# Side-chain replacements in a nanobody modelled against a BrnT family toxin

An arginine projects from a helix of the target, a BrnT family toxin from Actinomycetes, and lies against both the framework and the second binding loop (CDR2) of a designed nanobody. Around it, histidines, further arginines and the leucines of a β-sheet make up the site. All structures and outcomes described here are predictions from a model, and none has been checked by experiment.

Target sequence: MHCVCNTLLLVHSEIYWTERSEEHIARHGVDPEEVEDVVFCRPHWFSDGRQGTTLCHGVTRAGRYLLVVLAESAVVPSAWYCATARDMTAAERRLFLKRTS

Starting nanobody: EVQLVESGGGLVQAGGSLRLSCAASGFTFSDHSMDWYRQAPGKQRVVVASISSSGYIYYSNSVKGRFTISRDNAKNTVYLQMNSLKPEDTAVYYCAAEDQWGGDRDFAYYWGQGTQVTVSS

This is the structural model for those sequences.
């Protein structure tokens, strides 16, 4: 609600959450709302990951720098599945700020 | 090549303590979340504790208050201090490093070979 995104242009307009994916990111101290901030709100940067995944570097509403790893959902067409999410390293944050400034 | 080598397992009486160590090599240790898992006979491998690269710590409910995870980035080592051990803590304990980039459609891990912990009553 605090983020304005143009979802009409997105191939993926949502993240399909499971108990497993929520529990996994919780072990890194990350919740689904933070992941959705990063994926759906600027500033963020998408790139190709390994094995058909997509990487999203971004910033939560509260200013936390995350890497989110996304895959195509096997359950909901045109949805992401969150494979993992974690804080950026210092090196990743520096590169992200260069790319998005 | 990634290697994780656990040590410190053994046989201990209930109420006792053990300290597990996991020495890591082949990757930039300080950039990875490190986990301890355990697998009891006939059961699935489950997470016990995690420590992220940013220092966030997680414990399963079954070990909170009894186990302490820590890491020493200068030594590329993660530790699990296990106090007030119970027979139900008997398992093979595995050190794991999370792949920074995930894996095919789910989490990916690098695993150690495990160390046996046996708690007698």
């Amino acid at each position: 609600m605090h983020c304005v995104c143009n979802t009409l242009l997105l191939v993926h307009s949502e993240i399909y959450w499971t108990e497993r994916s929520e529990e996994h990111i919780a072990r890194h101290g990350v919740d689904p709302e933070e992941v959705e901030d990063v994926v759906f709100c600027r500033p963020h940067w998408f790139s190709d990951g390994r094995q058909g995944t997509t990487l999203c570097h971004g910033v939560t509403r509260a200013g936390r720098y995350l890497l989110v790893v996304l895959a195509e959902s096997a359950v909901v067409p045109s949805a992401w599945y969150c494979a993992t999410a974690r804080d950026m390293t210092a090196a990743e944050r520096r590169l992200f700020l260069k790319r998005t400034s | 090549e990634v290697q994780l080598v656990e040590s410190g397992g053994g046989l201990v009486q209930a109420g006792g303590s053990l300290r597990l160590s996991c020495a890591a090599s082949g990757f930039t240790f300080s950039d990875h979340s490190m986990d301890w898992y355990r697998q009891a006979p006939g059961k699935q491998r489950v997470v016990v504790a995690s420590i992220s690269s940013s220092g966030y710590i997680y414990y399963s409910n079954s070990v909170k208050g009894r186990f302490t995870i820590s890491r020493d980035n200068a030594k590329n080592t993660v530790y699990l201090q296990m106090n007030s051990l119970k027979p139900e803590d008997t398992a093979v304990y595995y050190c794991a490093a999370e792949d920074q980039w995930g894996g095919d459609r789910d989490f990916a891990y690098y695993w150690g070979q495990g160390t046996q912990v046996t708690v007698s009553s």

Residues are numbered sequentially along each chain, without an antibody numbering scheme; the helical arginine is target Arg27. Each mutant is made from, and compared with, the current lead, which is initially the starting nanobody.

## p.Tyr58Trp and p.Ala108Tyr

The mutant carrying p.Tyr58Trp and p.Ala108Tyr ranks about level with the current lead, and neither replacement is kept. In CDR2, tryptophan lies against target Arg27 as tyrosine does, consistent with either ring offering a flat face to the arginine. Binder position 108, in CDR3, makes no lasting contact with the target as either alanine or tyrosine.

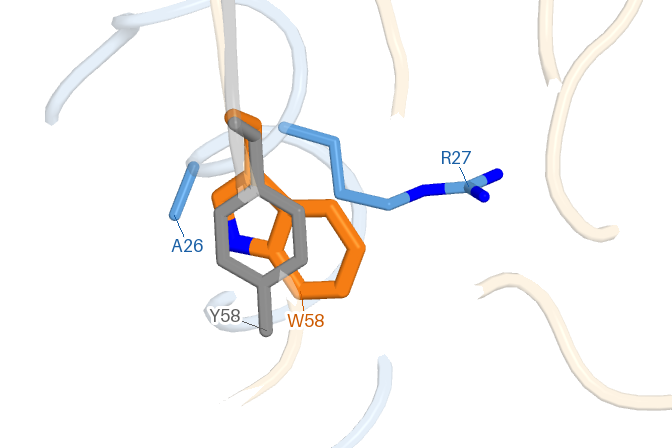
The p.Tyr58Trp replacement beside target Ala26 and Arg27, with the old side chain gray, the new one orange and target residues blue. These views use one predicted model apiece and draw its polar contacts as dashes; the text follows the consensus of the predictions, so the two can differ.

## p.Ser54Lys and p.Trp101Pro

Combining p.Ser54Lys with p.Trp101Pro gives a mutant that ranks far lower. In the current lead, CDR2 Ser54 hydrogen-bonds to target Asp87, while CDR3 Trp101 rests on target Arg50, Leu55 and Leu67. The mutant cannot be placed reliably, so its contacts are unknown. Proline removes a broad ring and constrains the backbone, and lysine may be too long for the serine's position; either could be responsible.

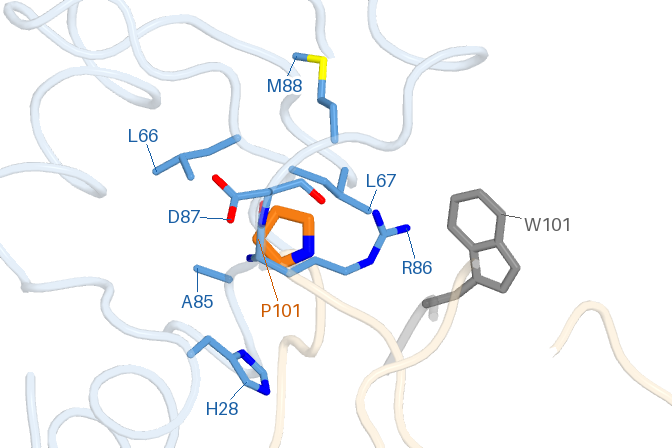
The p.Trp101Pro replacement laid onto the earlier pose, near target His28, Leu67, Arg86 and Asp87.

## p.Ala108Tyr

Alone, p.Ala108Tyr is far inferior by the score. Binder Ala108 has no stable contact to lose, and the mutant's placement is uncertain, so contacts do not explain the result. Because the same tyrosine is tolerated alongside p.Tyr58Trp, the tryptophan may offset its cost.

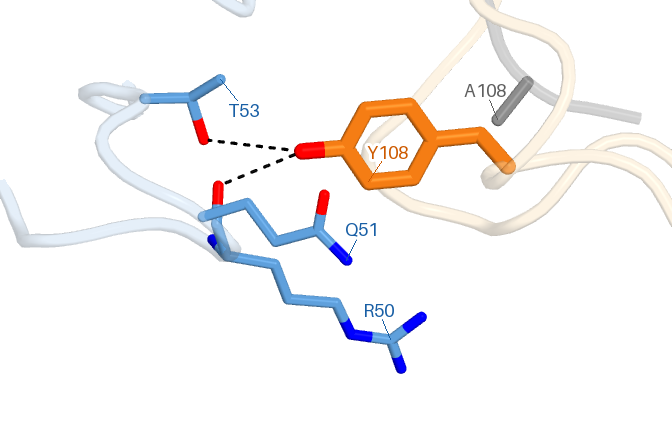
The p.Ala108Tyr replacement with target Arg50, Gln51 and Thr53.

## p.Tyr56Leu and p.Gln100Glu

With p.Tyr56Leu and p.Gln100Glu, the nanobody is much less likely to bind, by the model. CDR2 Tyr56 ordinarily covers target Arg27, His28 and Gly29 at the end of the helix, and CDR3 Gln100 hydrogen-bonds through its backbone to target Arg86. No dependable complex emerges for the mutant. Leucine lacks the flat ring and glutamate adds a charge, but their effects cannot be separated.

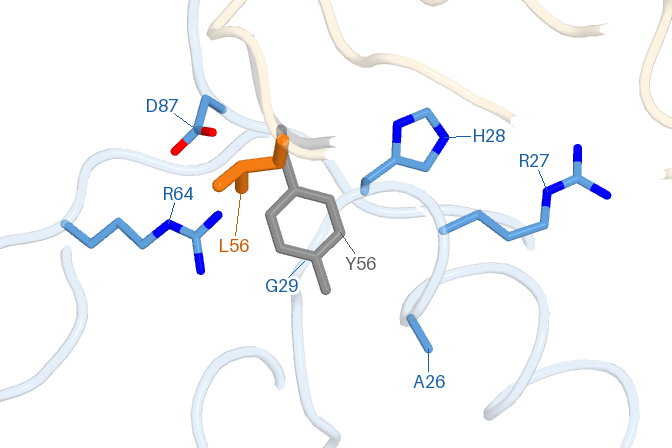
The p.Tyr56Leu replacement beside target Arg27, His28 and Gly29.

## p.Gln100Val

The single replacement p.Gln100Val ranks far below the current lead. The bond from binder Gln100 to target Arg86 uses the binder's backbone and could in principle survive, yet the model finds no convincing arrangement. Valine's branching close to the main chain might disfavor the required loop shape, or the glutamine side chain may itself matter.

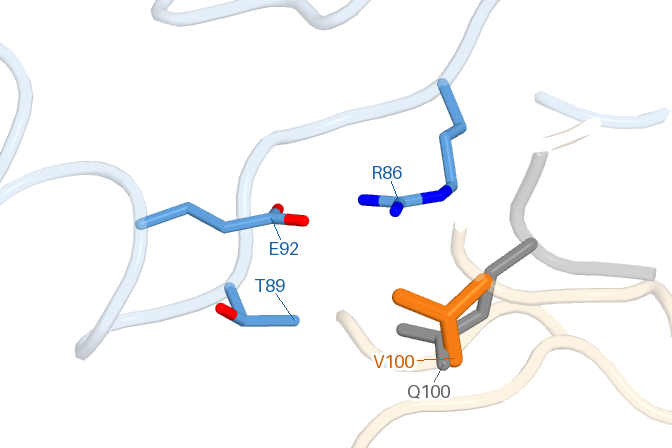
The p.Gln100Val replacement near target Arg86, Thr89 and Glu92.

## p.Gln100Tyr

At the same position, p.Gln100Tyr is also far inferior by the score. Its docking is too uncertain to show whether the bond to target Arg86 remains. Tyrosine is not branched like valine, so a common explanation is more plausibly the loss of a flexible, polar side chain, although the contacts do not establish this.

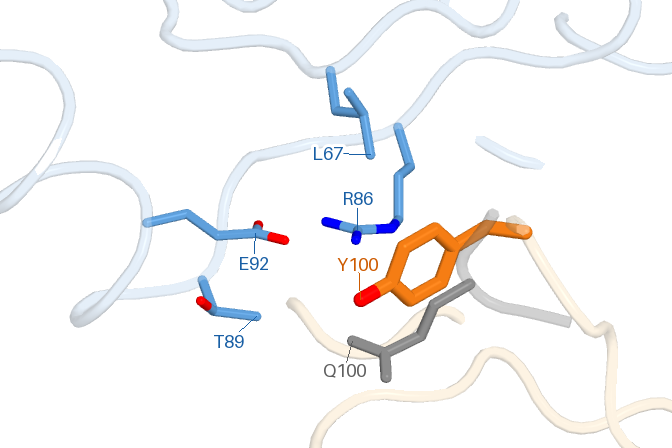
The p.Gln100Tyr replacement among target Leu67, Arg86, Thr89 and Glu92.

## p.Glu98Leu and p.Trp101Asn

Together, p.Glu98Leu and p.Trp101Asn lower the ranking sharply. CDR3 Glu98 hydrogen-bonds to target His28 in the current lead, which a leucine side chain cannot do. Asparagine, being small and polar, is an unlikely substitute for tryptophan over target Leu55 and Leu67. Both mismatches are plausible causes, but no trustworthy structure distinguishes them.

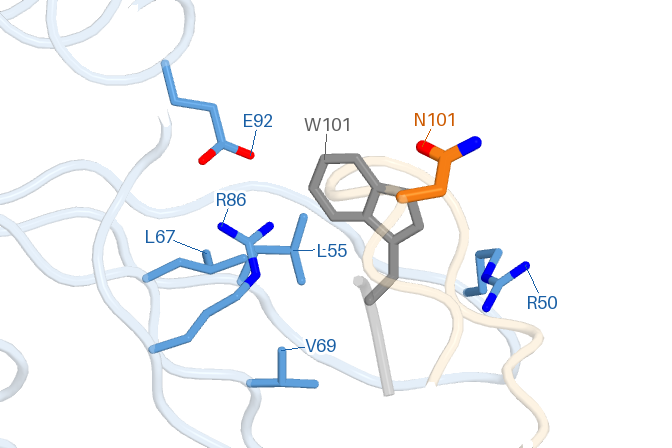
The p.Trp101Asn replacement superimposed on the earlier pose, with target Arg50, Leu55 and Leu67.

## p.Asp31Gln and p.Phe107Met

The model rates the mutant with p.Asp31Gln and p.Phe107Met as much less likely to bind. Before replacement, CDR1 Asp31 touches target Thr89, and CDR3 Phe107 sits against target Arg20 and His24; afterwards, the interface is unresolved. Methionine remains hydrophobic but may suit these planar side chains less well than a ring does. The CDR1 replacement could also contribute.

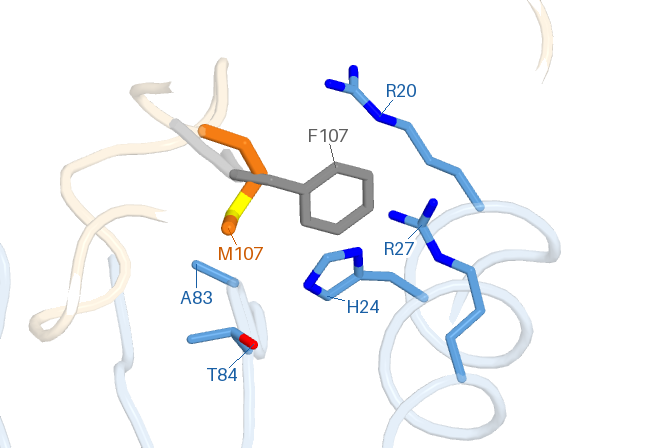
The p.Phe107Met replacement beside target Arg20, His24 and Arg27.

## p.Tyr56Thr

The p.Tyr56Thr mutant ranks much lower. It has no well-defined position on the target, and threonine is probably too short to span target Arg27, His28 and Gly29 as tyrosine does. A need for a broad ring here would also fit the earlier leucine-containing mutant.

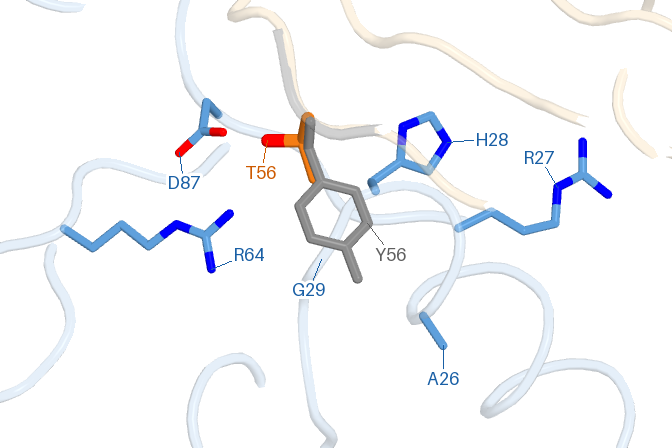
The p.Tyr56Thr replacement near target Arg27, His28 and Gly29.

## p.Asp31Thr and p.Asp106Ile

By the score, the pairing of p.Asp31Thr and p.Asp106Ile is greatly inferior. CDR3 Asp106 forms a salt bridge with target Arg20 in the current lead, and isoleucine offers no charge to sustain it. The mutant's geometry is unreliable, however, and the simultaneous change beside target Thr89 prevents assigning the loss to that bridge.

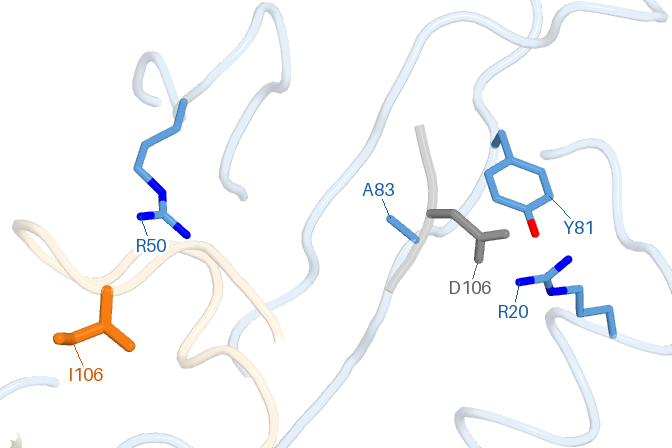
The p.Asp106Ile replacement laid onto the earlier pose, with target Arg20, Arg50, Tyr81 and Ala83.

## p.Glu98Lys and p.Phe107His

Introducing p.Glu98Lys and p.Phe107His makes predicted binding much less likely. Lysine reverses the charge next to target His28, within an arginine-rich site, while histidine puts a smaller, more polar ring where phenylalanine meets target Arg20 and His24. Repulsion is a reasonable inference, but neither replacement is isolated and the new contacts cannot be determined.

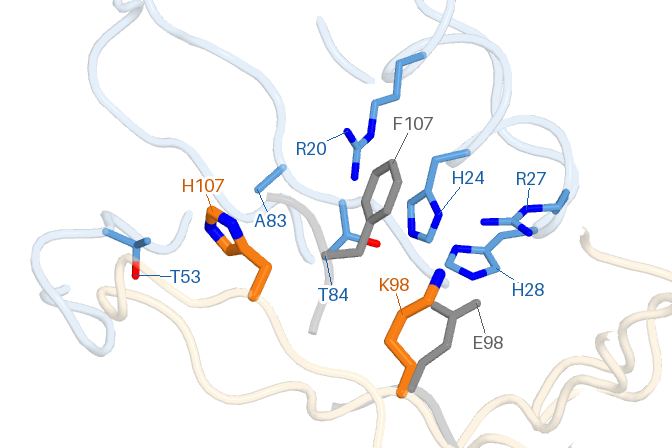
The p.Glu98Lys and p.Phe107His replacements overlaid on the earlier pose, near target Arg20, His24, Arg27 and His28.

## p.Asp99Met

With p.Asp99Met, the design ranks far lower. CDR3 Asp99 forms a salt bridge with target Arg50, and with neutral methionine in its place the model no longer settles on a complex. This single replacement suggests that the charge pairing is important.

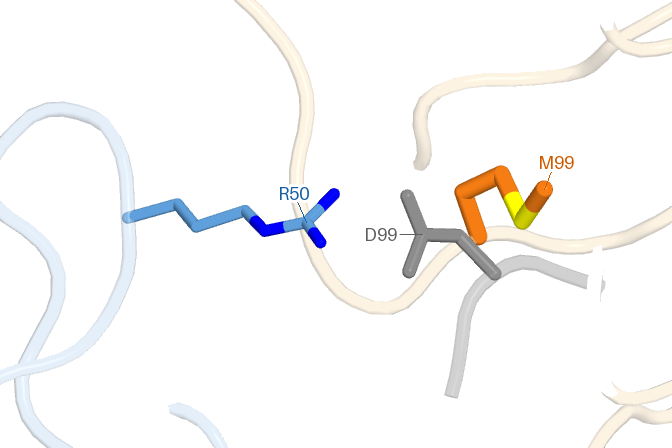
The p.Asp99Met replacement beside target Arg50.

## p.Asp99Asn and p.Asp104Thr

The mutant bearing p.Asp99Asn and p.Asp104Thr falls well below the current lead in rank, a large loss. Asparagine keeps roughly the shape of aspartate but lacks its charge opposite target Arg50; CDR3 Asp104 only grazes target Gln51. No credible interface is obtained. The result fits a need for an acid at binder position 99, although threonine may share responsibility.

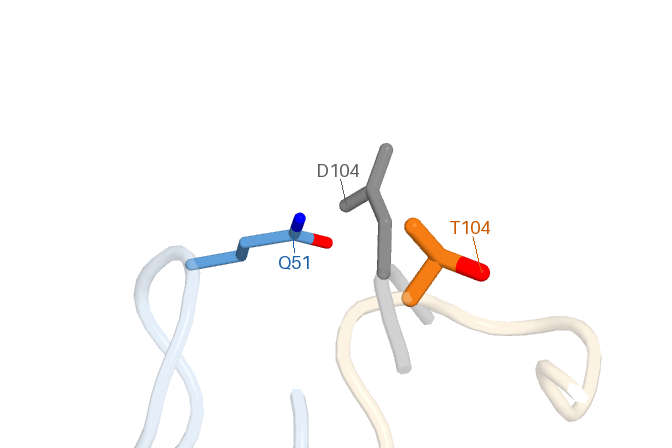
The p.Asp104Thr replacement beside target Gln51.

## p.Tyr58Gln

By the model, p.Tyr58Gln leaves the nanobody much less likely to bind. The ring against target Arg27 is removed, and the mutant's orientation becomes uncertain. Aromatic faces interact favorably with arginine's flat, charged end, which may explain why tyrosine and tryptophan are accommodated here better than glutamine.

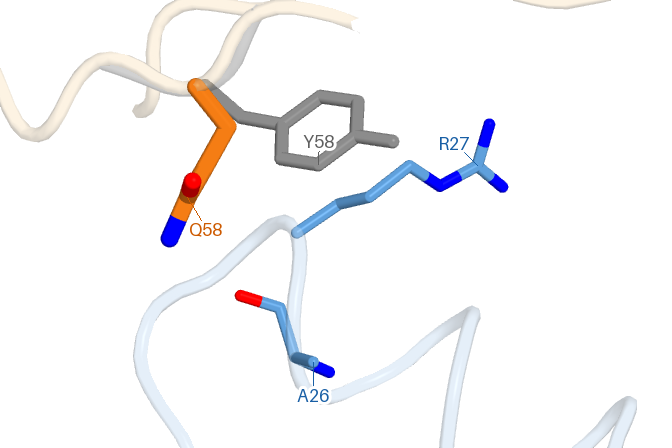
The p.Tyr58Gln replacement superimposed on the earlier pose, with target Ala26 and Arg27.

## p.Trp101Tyr

The p.Trp101Tyr mutant ranks higher and becomes the current lead. Tyrosine keeps tryptophan's packing against target Leu55 and Leu67 but gives up the contact with target Arg50. A smaller ring with a polar tip may better fit this hydrophobic patch and its charged border. The earlier proline and asparagine mutants, though each carries another replacement, are consistent with a preference for an aromatic residue.

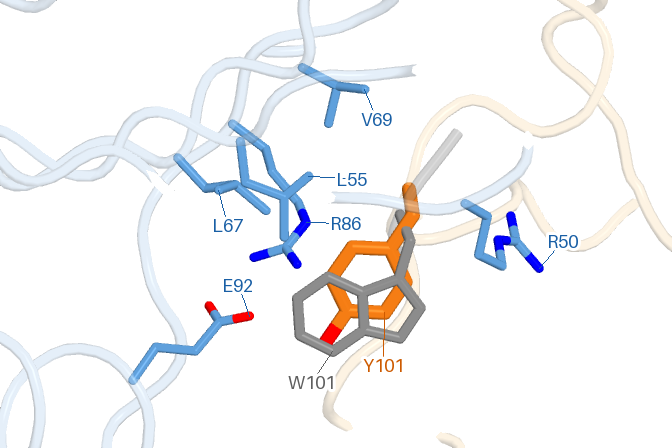
The p.Trp101Tyr replacement among target Arg50, Leu55, Leu67 and Glu92.

## p.Asp35Glu and p.Tyr58Trp

Adding p.Asp35Glu and p.Tyr58Trp produces a mutant superior by the score, and both join p.Trp101Tyr in the current lead. CDR1 Asp35 scarcely reaches target Arg27, whereas glutamate, one methylene longer, forms a salt bridge with it. Binder Trp58 maintains aromatic packing on the same arginine.

Nearby hydrogen bonds also change. Binder Tyr37 loses its bond to target Arg27, binder Ser50 gains one to that residue's backbone, and binder Glu98 adds bonds to target His24 and Thr84. The salt bridge is an attractive explanation, but neither replacement is tested alone, so the gain belongs to the pair.

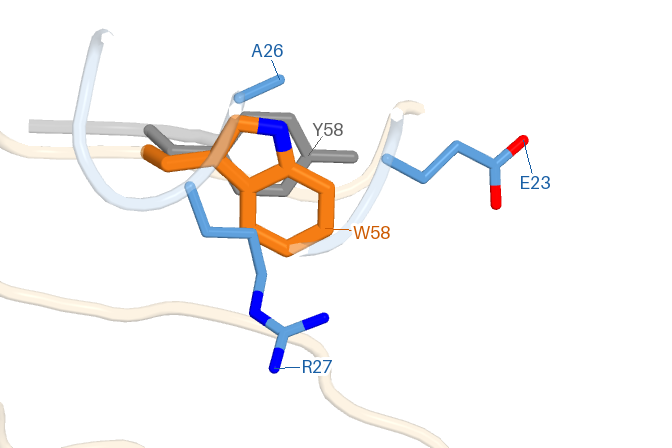
The p.Tyr58Trp replacement with target Glu23, Ala26 and Arg27.

## p.Tyr56His and p.Trp58Asp

The combination of p.Tyr56His and p.Trp58Asp ranks lower and is not kept. Binder His56 still meets target His28 and Gly29 and hydrogen-bonds to the backbone of target Ala26, but no longer covers target Arg27. Binder Asp58 touches that arginine without forming a salt bridge. Binder Tyr37 regains its bond to the arginine, while binder Ser50 exchanges its hydrogen bond for simple packing. Reduced aromatic cover of target Arg27 plausibly accounts for the decline.

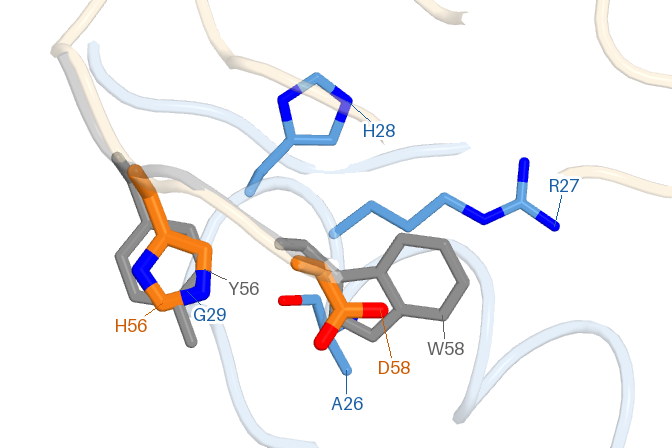
The p.Tyr56His and p.Trp58Asp replacements around target Ala26, Arg27, His28 and Gly29.

## The design with p.Asp35Glu, p.Tyr58Trp and p.Trp101Tyr

The best design overall carries these three replacements and ranks far higher than the starting nanobody, with moderate confidence in its predicted interface.

Final sequence: EVQLVESGGGLVQAGGSLRLSCAASGFTFSDHSMEWYRQAPGKQRVVVASISSSGYIWYSNSVKGRFTISRDNAKNTVYLQMNSLKPEDTAVYYCAAEDQYGGDRDFAYYWGQGTQVTVSS

In this complex, binder Tyr101 also hydrogen-bonds to target Glu92, binder Ser33 to target His28, and binder Tyr109 to target Arg27. Binder Asp104 now forms a salt bridge with target Arg20 and contacts target His24, Tyr81 and Ala83, whereas binder Arg105, Asp106 and Phe107 are no longer among the regular contacts.

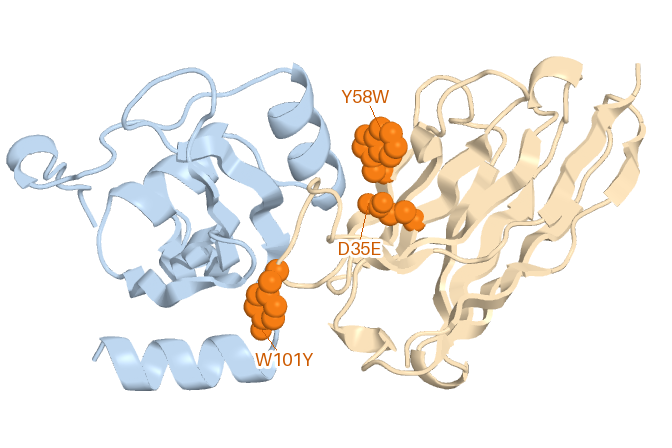
The whole final complex, with the target pale blue, the binder pale orange and the side chains changed by p.Asp35Glu, p.Tyr58Trp and p.Trp101Tyr as orange spheres.

## What the target asks of a binder

The predictions favor surrounding target Arg27 with aromatic rings at binder positions 56 and 58, together with an acid long enough to reach it from position 35. Over target Leu55 and Leu67, they favor an aromatic residue at binder position 101, with tyrosine ahead of tryptophan. Acidic CDR3 residues complete the interface: Asp99 faces target Arg50, Glu98 meets the target histidines, and an aspartate pairs with target Arg20. Of these acids, only Asp99 is supported by a single replacement.

The same predictions argue against exchanging the binder's rings for smaller, non-aromatic side chains, or neutralizing or reversing its acids. They also favor keeping binder Gln100 and avoiding tyrosine alone at binder position 108, since even a side chain with no evident target contact can matter.